The target, an MmcQ/YjbR family DNA-binding protein from Humibacillus sp. DSM 29435: MKLDQVTEHLSALEGVHQREQGGLLRWTVRGRLVARQLDDDALVIRSGFTEREALIAEHPETFTVAPRFEAHMMVVVELGSASSAAVRGALDAAWSLQTQGRA

The starting design, an 86-residue minibinder: MSFEEIVRLLKRRLDRFVDEQVEILKKAGKVDKDLAEELIYNYLMSEIKKELGEVSPQDLEKIHLALKDYIFRKVEEMVRRVRAAQ

Predicted complex (target, then binder):
């Protein structure tokens, strides 16, 4: 999956704002993080701990947990090997998590 | 300890942690929201394990969702206070 496809998908979500910080893109809704770049080839996406386990089980080529994010509600995406459908689904879920208020 | 008591305890400890980190970061470094978030989430994981031992992803998620808004405000507070002193 390409970064331009991620940008296009996120820009279509209601209330999402794109910013650049330190040369890397990030996307927020209501000031809350939906996703951000780690580098040219990787993102982190906001993801509940139970959702993260399911994403990795279903799409291990797309989703991982880096040790530094183990304690966070985040999942790592490697864009070069990513399933575009799985990433779009995870971005939608991240948007829902950040717009629902308390779960 | 009840869930509500755990959440209140973690909020109090997070307040103290943020105050301590602000003082450290004023002297030695800069902070952005990503660093502040990493510091806070790692601290909370350590405190949750200290109080509850190993917890299921479901229980961990419940705690984090209950704290989500508080964490958001504390991340912003940490960054604001460090930058104000720079």
């Amino acid at each position: 999956m390409k970064l331009d496809q991620v940008t296009e998908h996120l820009s279509a979500l209601e209330g999402v704002h794109q910013r650049e910080q330190g040369g890397l893109l990030r996307w927020t809704v209501r000031g809350r993080l939906v996703a951000r770049q780690l580098d040219d080839d990787a993102l982190v996406i906001r993801s509940g701990f139970t959702e993260r386990e399911a994403l990795i089980a279903e799409h291990p080529e797309t989703f991982t947990v880096a040790p530094r994010f183990e304690a966070h509600m985040m999942v790592v995406v490697e864009l070069g090997s990513a399933s575009s459908a799985a990433v779009r689904g995870a971005l939608d879920a991240a948007w829902s998590l950040q717009t629902q208020g308390r779960a | 300890m009840s869930f509500e008591e755990i959440v209140r305890l973690l909020k109090r400890r997070l307040d103290r942690f943020v105050d301590e980190q602000v003082e450290i970061l004023k002297k030695a470094g800069k902070v952005d929201k990503d660093l502040a978030e990493e510091l806070i989430y790692n601290y909370l994981m350590s405190e949750i394990k200290k109080e509850l031992g190993e917890v299921s992803p479901q229980d961990l998620e419940k705690i984090h969702l209950a704290l989500k808004d508080y964490i958001f405000r504390k991340v912003e507070e940490m960054v604001r206070r460090v930058r104000a002193a720079q």

The site combined a largely nonpolar patch around target Phe49 and Met73 with His72 and several arginines, including Arg26, Arg32, Arg46 and Arg102. The binder met it with its second and third helices. All structures and binding changes here were computed from modelled interfaces, not measured. Each candidate was made from, and compared with, the best design so far, called the template.

## Candidate 1: Arg73Asp

Binder Arg73, on helix 3, had no lasting contact with the target. With aspartate there, the candidate ranked better and became the template. Asp73 formed a salt bridge to target Arg102, so reversing the charge probably turned a nearby repulsion into an attraction.

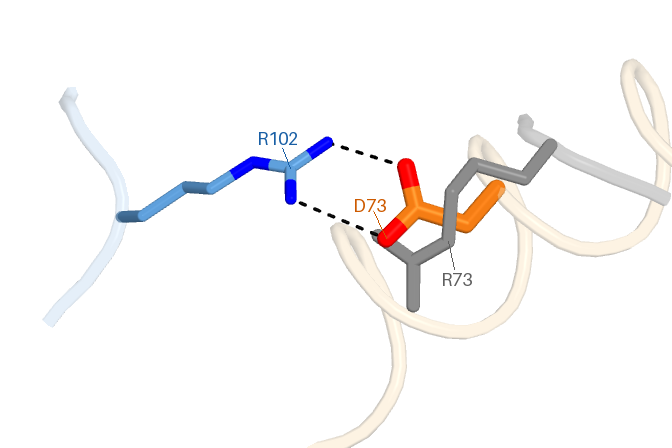
Arg73Asp beside target Arg102, with the old side chain gray, the new one orange and the target blue. Here and below, any dashes link polar atoms that lie close in one sampled model; some don't hold up in repeat predictions, and the text doesn't count them.

## Candidate 2: Lys68Gln

Binder Lys68, on helix 3, touched target Leu97 and hydrogen-bonded to its backbone, while lying near the like-charged Arg32. Glutamine made predicted binding far weaker. It touched target Arg32 and hydrogen-bonded to Gln98, but contacts elsewhere vanished, including the bridge to Arg102. Lysine may have helped seat the helix despite the neighbouring positive charge.

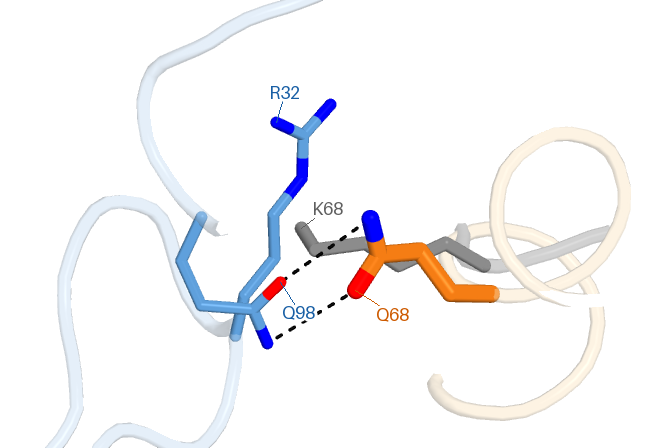
Lys68Gln with target Arg32 and Gln98, the old binder overlaid on the new pose.

## Candidate 3: Glu37Val, Leu60Met, Leu65Phe, Asp73Glu

Binder Glu37 (helix 2) and Asp73 paired with target Arg46 and Arg102, while binder Leu60 and Leu65 (helix 3) touched target Phe49 and Met73. The candidate ranked far worse. It could not be placed reliably on the target, and no single edit could be blamed.

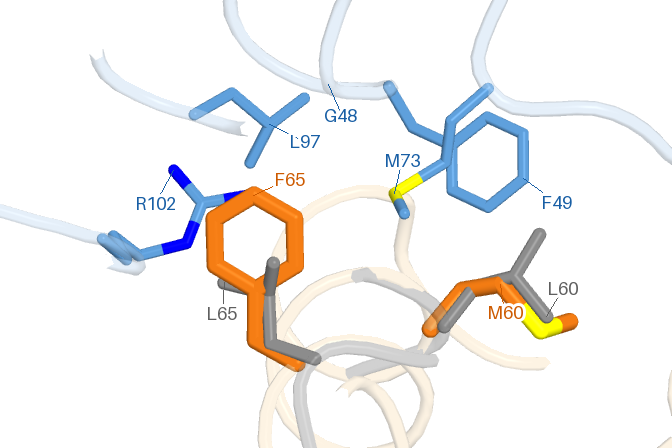
Leu65Phe and Leu60Met with target Phe49, Met73 and Leu97.

## Candidate 4: Glu61Arg

Binder Glu61, on helix 3, lay against target Gly48, Phe49 and Thr50, hydrogen-bonding to the backbone of the last two and to the Thr50 side chain. Arginine was predicted to be severely damaging. No dependable binding arrangement emerged. Exposed backbone amides suit a carboxylate, and a long, positive hydrogen-bond donor probably could not substitute.

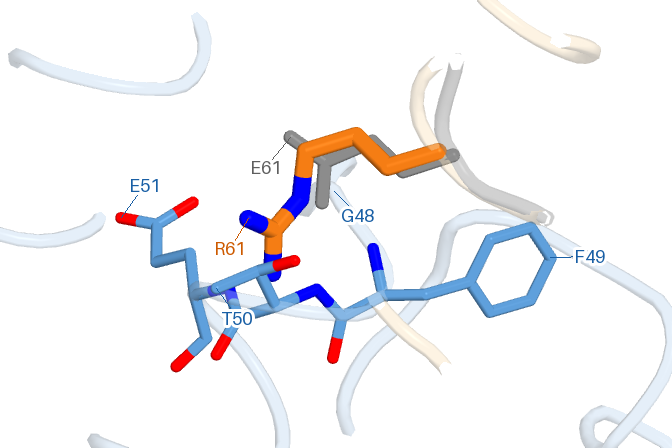
Glu61Arg overlaid on the template's pose, with target Gly48 to Glu51.

## Candidate 5: Glu61Trp

Tryptophan replaced the same glutamate, the hydrogen-bonding partner of target Phe49 and Thr50. Predicted affinity was lower. The ring touched target Gly48, Phe49, Met73 and Leu97, but the hydrogen bonds were gone and binder Leu65 left Met73. Broader packing and new helix 2 contacts apparently compensated only in part.

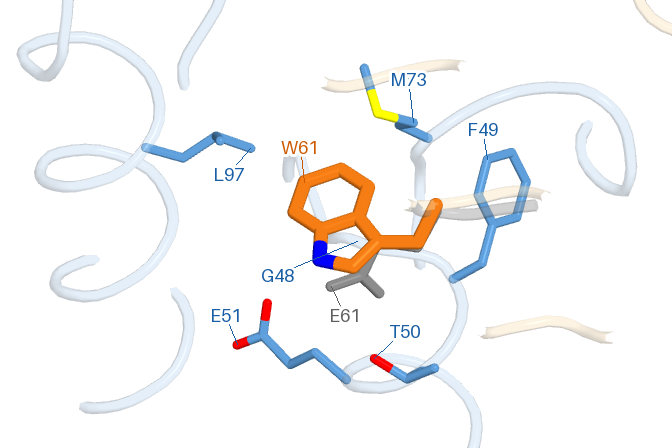
Glu61Trp among target Gly48, Phe49, Thr50, Met73 and Leu97.

## Candidate 6: Phe72Leu

Binder Phe72, on helix 3, rested against target Gly31 and Arg32. Leucine gave a much poorer predicted binder. It reached only Gly31, suggesting that a flat aromatic face covered the arginine in a way a smaller, branched side chain could not.

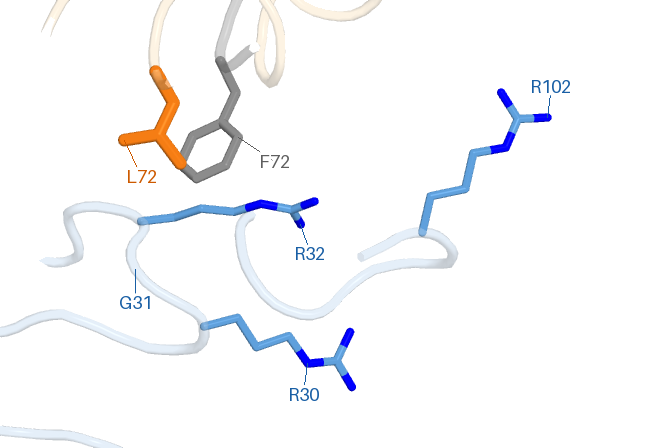
Phe72Leu near target Arg30, Gly31, Arg32 and Arg102.

## Candidate 7: Glu37Lys, Glu38Ile, Leu60Glu, Phe72Trp

Binder Glu37 paired with target Arg46, and its neighbour Glu38 paired with target Arg68 and touched His72. Binder Leu60 met target Phe49, and binder Phe72 covered target Gly31 and Arg32. Predicted binding was far weaker with the four edits, and the binder's position became uncertain. Losing two acids that faced arginines plausibly contributed, though the effects could not be separated.

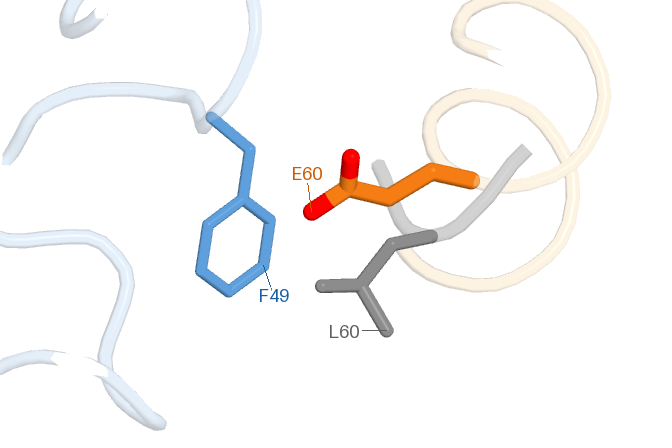
Leu60Glu overlaid on the template's pose, with target Phe49.

## Candidate 8: Glu37Lys, Glu38Asp, Leu65Tyr, Asp69Tyr

Binder Glu37, Glu38 and Asp69 bridged to target Arg46, Arg68 and Arg32 respectively, and binder Leu65 touched target Met73. This combination ranked far worse, leaving no trustworthy complex to inspect. A lysine facing Arg46 would be expected to repel it, but that was only one possible cause.

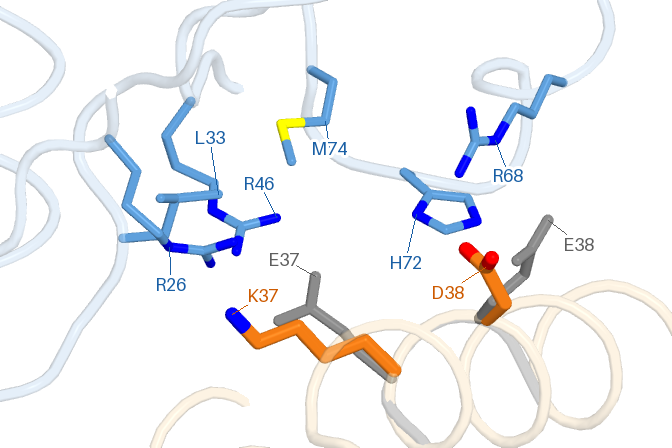
Glu38Asp and Glu37Lys overlaid on the template's pose, with target Arg46, Arg68 and His72.

## Candidate 9: Asp69Tyr

Binder Asp69, on helix 3, formed a salt bridge with target Arg32 and touched Arg102. Tyrosine alone made predicted affinity far lower. It contacted both arginines and hydrogen-bonded to the target backbone at Gln100 and Arg102, yet these additions seemed worth less than the lost negative charge.

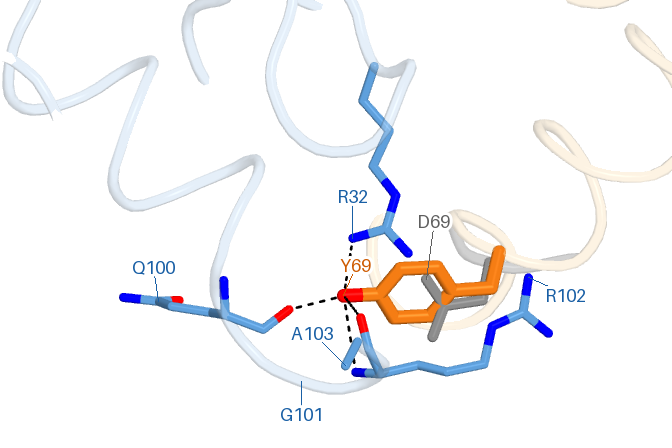
Asp69Tyr with target Arg32, Gln100 and Arg102.

## Candidate 10: Glu61Met

Methionine took the place of binder Glu61, which hydrogen-bonded to target Phe49 and Thr50. The edit was predicted to be very damaging. Met61 touched target Gly48, Phe49 and Met73 without hydrogen bonds, and binder Leu65 lost its contact with Met73. Similar length apparently counted for little without the carboxylate.

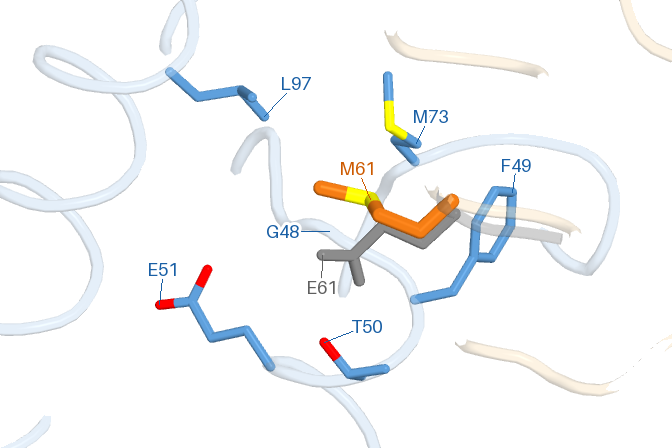
Glu61Met with target Gly48, Phe49, Thr50 and Met73.

## Candidate 11: Pro57Ala

Binder Pro57, at the start of helix 3, touched target Glu53 in the template. Alanine was predicted to be advantageous and joined Asp73 in the new template. It contacted target Phe49 and Thr50 as well as Glu53, perhaps because removing the ring let the helix end settle closer.

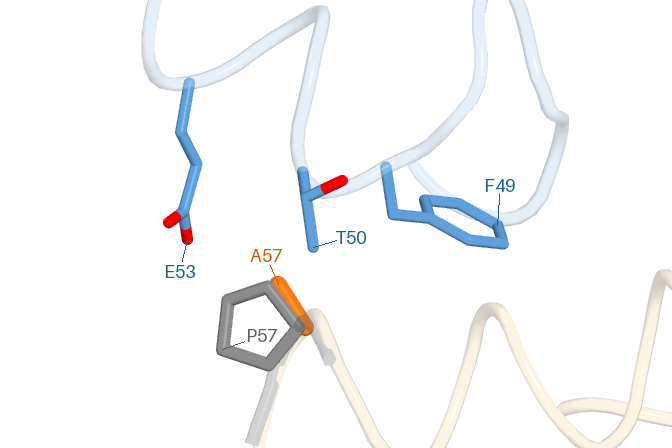
Pro57Ala beside target Phe49, Thr50 and Glu53.

## Candidate 12: Leu60Ala

Binder Leu60 leaned on target Phe49. Alanine was predicted to be tolerated, ranking about the same, and the template was kept. Ala60 still touched Phe49, and binder Met45 now reached that ring too, possibly making up for the lost bulk.

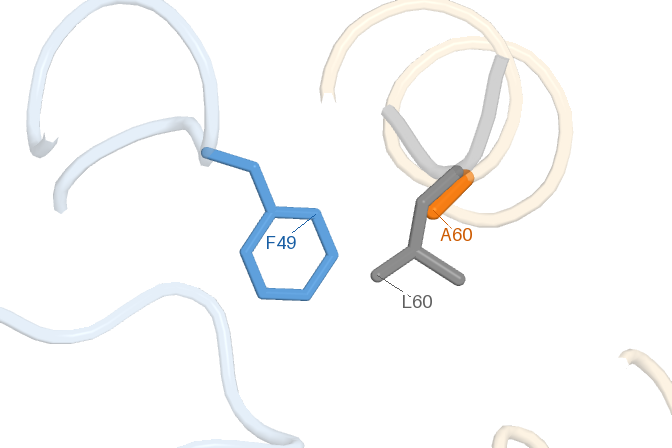
Leu60Ala next to target Phe49.

## Candidate 13: Glu61Met with Ala57

Binder Glu61, still hydrogen-bonded to target Phe49 and Thr50, was changed to methionine in the newer template. The candidate ranked far worse. As before, Met61 touched target Gly48, Phe49 and Met73 while binder Leu65 disengaged. Ala57 seemed unable to offset the missing hydrogen bonds.

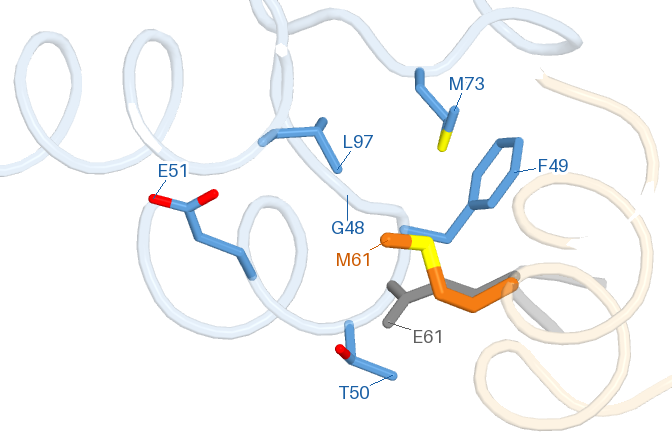
Glu61Met among target Gly48, Phe49, Thr50 and Met73.

## Candidate 14: Ala28Ser

Binder Ala28 sat on helix 1, away from the target. With serine, predicted affinity was essentially unchanged, and the edit was not kept. Serine made no contact either, which probably explained the result.

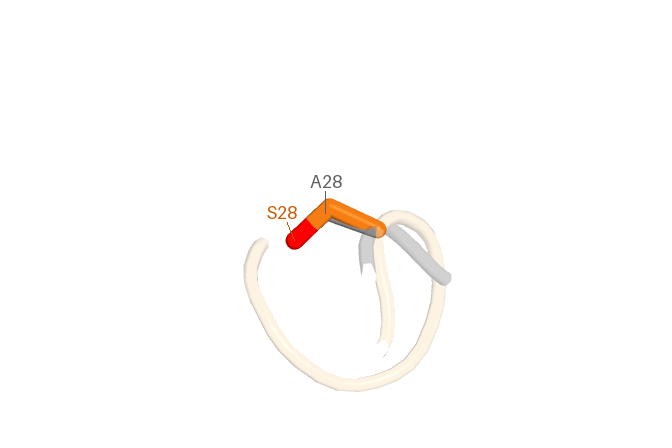
Ala28Ser, with no target residue near enough to draw.

## Candidate 15: Glu37Lys, Glu38Leu, Asp69Asn, Asp73Asn

These four binder acids paired, in order, with target Arg46, Arg68, Arg32 and Arg102. Replacing them produced a far poorer predicted binder, which could not be docked with confidence. The likeliest cause was the collective loss of charge complementarity.

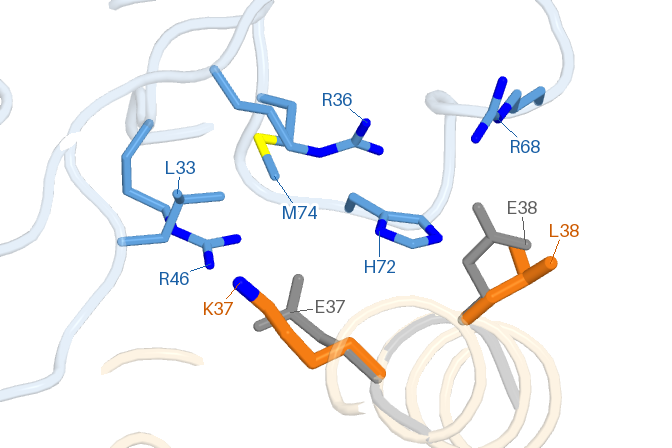
Glu37Lys and Glu38Leu overlaid on the template's pose, with target Arg36, Arg46, Arg68 and His72.

## Candidate 16: Asp73Gln

Binder Asp73 held the salt bridge to target Arg102. Predicted binding was weaker with glutamine. The neutral amide found no lasting partner, and binder Asp69 also lost touch with Arg102. The gain from Arg73Asp therefore probably owed something to the acid itself, beyond removing arginine.

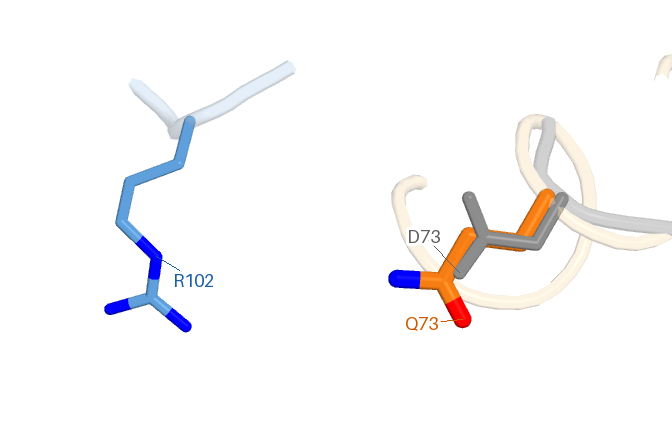
Asp73Gln beside target Arg102.

## Candidate 17: Ile6Leu, Lys33Glu, Leu60Ala, Ile71Val

Binder Ile6, Lys33 and Ile71, on helices 1, 2 and 3, had no persistent target contacts, while Leu60 touched target Phe49. The candidate ranked better, and all four edits entered the template. Glu33 formed a salt bridge with target Arg19, Ala60 kept its contact, and Leu6 and Val71 stayed outside the interface. Binder Asp34 and Asn42 gained hydrogen bonds to target Gln21 and His72, and binder Met45 reached Phe49. The new charge pair was a plausible contributor, since Leu60Ala alone had been neutral, but Lys33Glu was never tested separately.

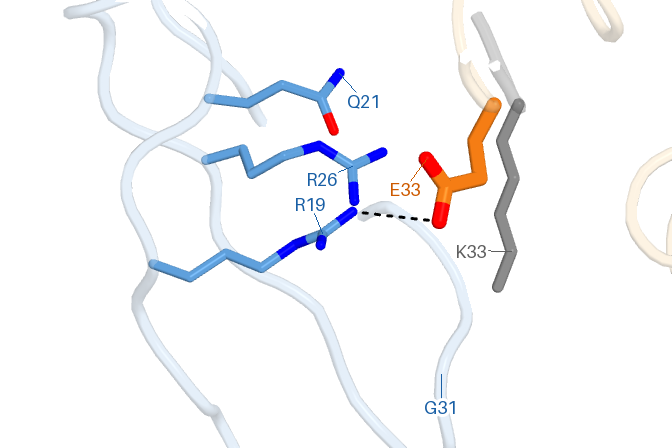
Lys33Glu with target Arg19, Gln21 and Arg26.

## Candidate 18: Tyr41Leu, Asp69Leu, Phe72Asn, Asp73Tyr

Binder Tyr41, on helix 2, touched target His72. Binder Asp69 and Asp73 bridged to target Arg32 and Arg102, and binder Phe72 covered target Gly31 and Arg32. Together the edits made predicted affinity far lower. Leu41 still met His72, but Leu69 only grazed the two arginines, Asn72 only grazed Arg32, and Tyr73 had no regular partner. The loosened hold of helix 3 probably mattered, though each edit's share was unknown.

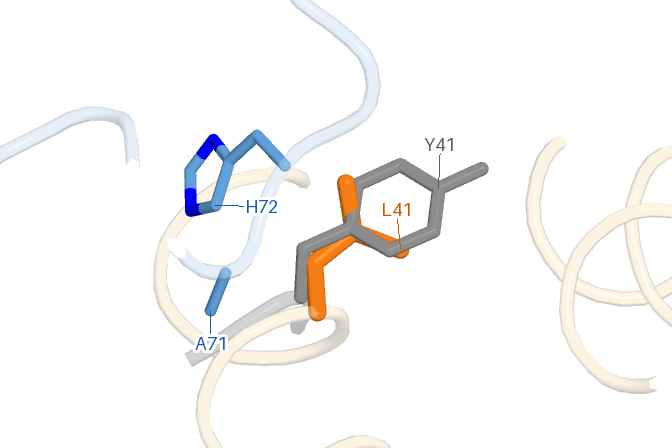
Tyr41Leu with target Ala71 and His72.

## The resulting design

Candidate 17 was the best overall and ranked far better than the start, with a confidently modelled interface. It carried Ile6Leu, Lys33Glu, Pro57Ala, Leu60Ala, Ile71Val and Arg73Asp.

Its sequence: MSFEELVRLLKRRLDRFVDEQVEILKKAGKVDEDLAEELIYNYLMSEIKKELGEVSAQDAEKIHLALKDYVFDKVEEMVRRVRAAQ

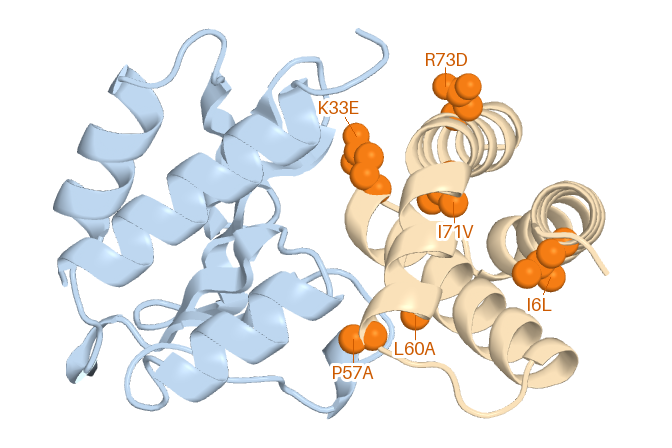
The final complex, with the target pale blue, the binder pale orange and side chains that differ from the start as orange spheres.

The predictions favored acids facing the target's arginines. Single edits supported binder Asp69 and Asp73, opposite target Arg32 and Arg102. Binder Glu33, Asp34, Glu37 and Glu38 extended the pattern along helix 2, although their support came only from modelled contacts or combined edits.

On helix 3, the predictions also favored Glu61 for its hydrogen bonds to target Phe49 and Thr50, Lys68 over glutamine, and aromatic Phe72 over leucine. Near target Phe49, small side chains sufficed: alanine was preferred to proline at binder position 57 and tolerated at 60. The changes to avoid were stripping or reversing the interface's negative charges, and trading a well-placed carboxylate for nonpolar or aromatic bulk, even when that bulk made new contacts.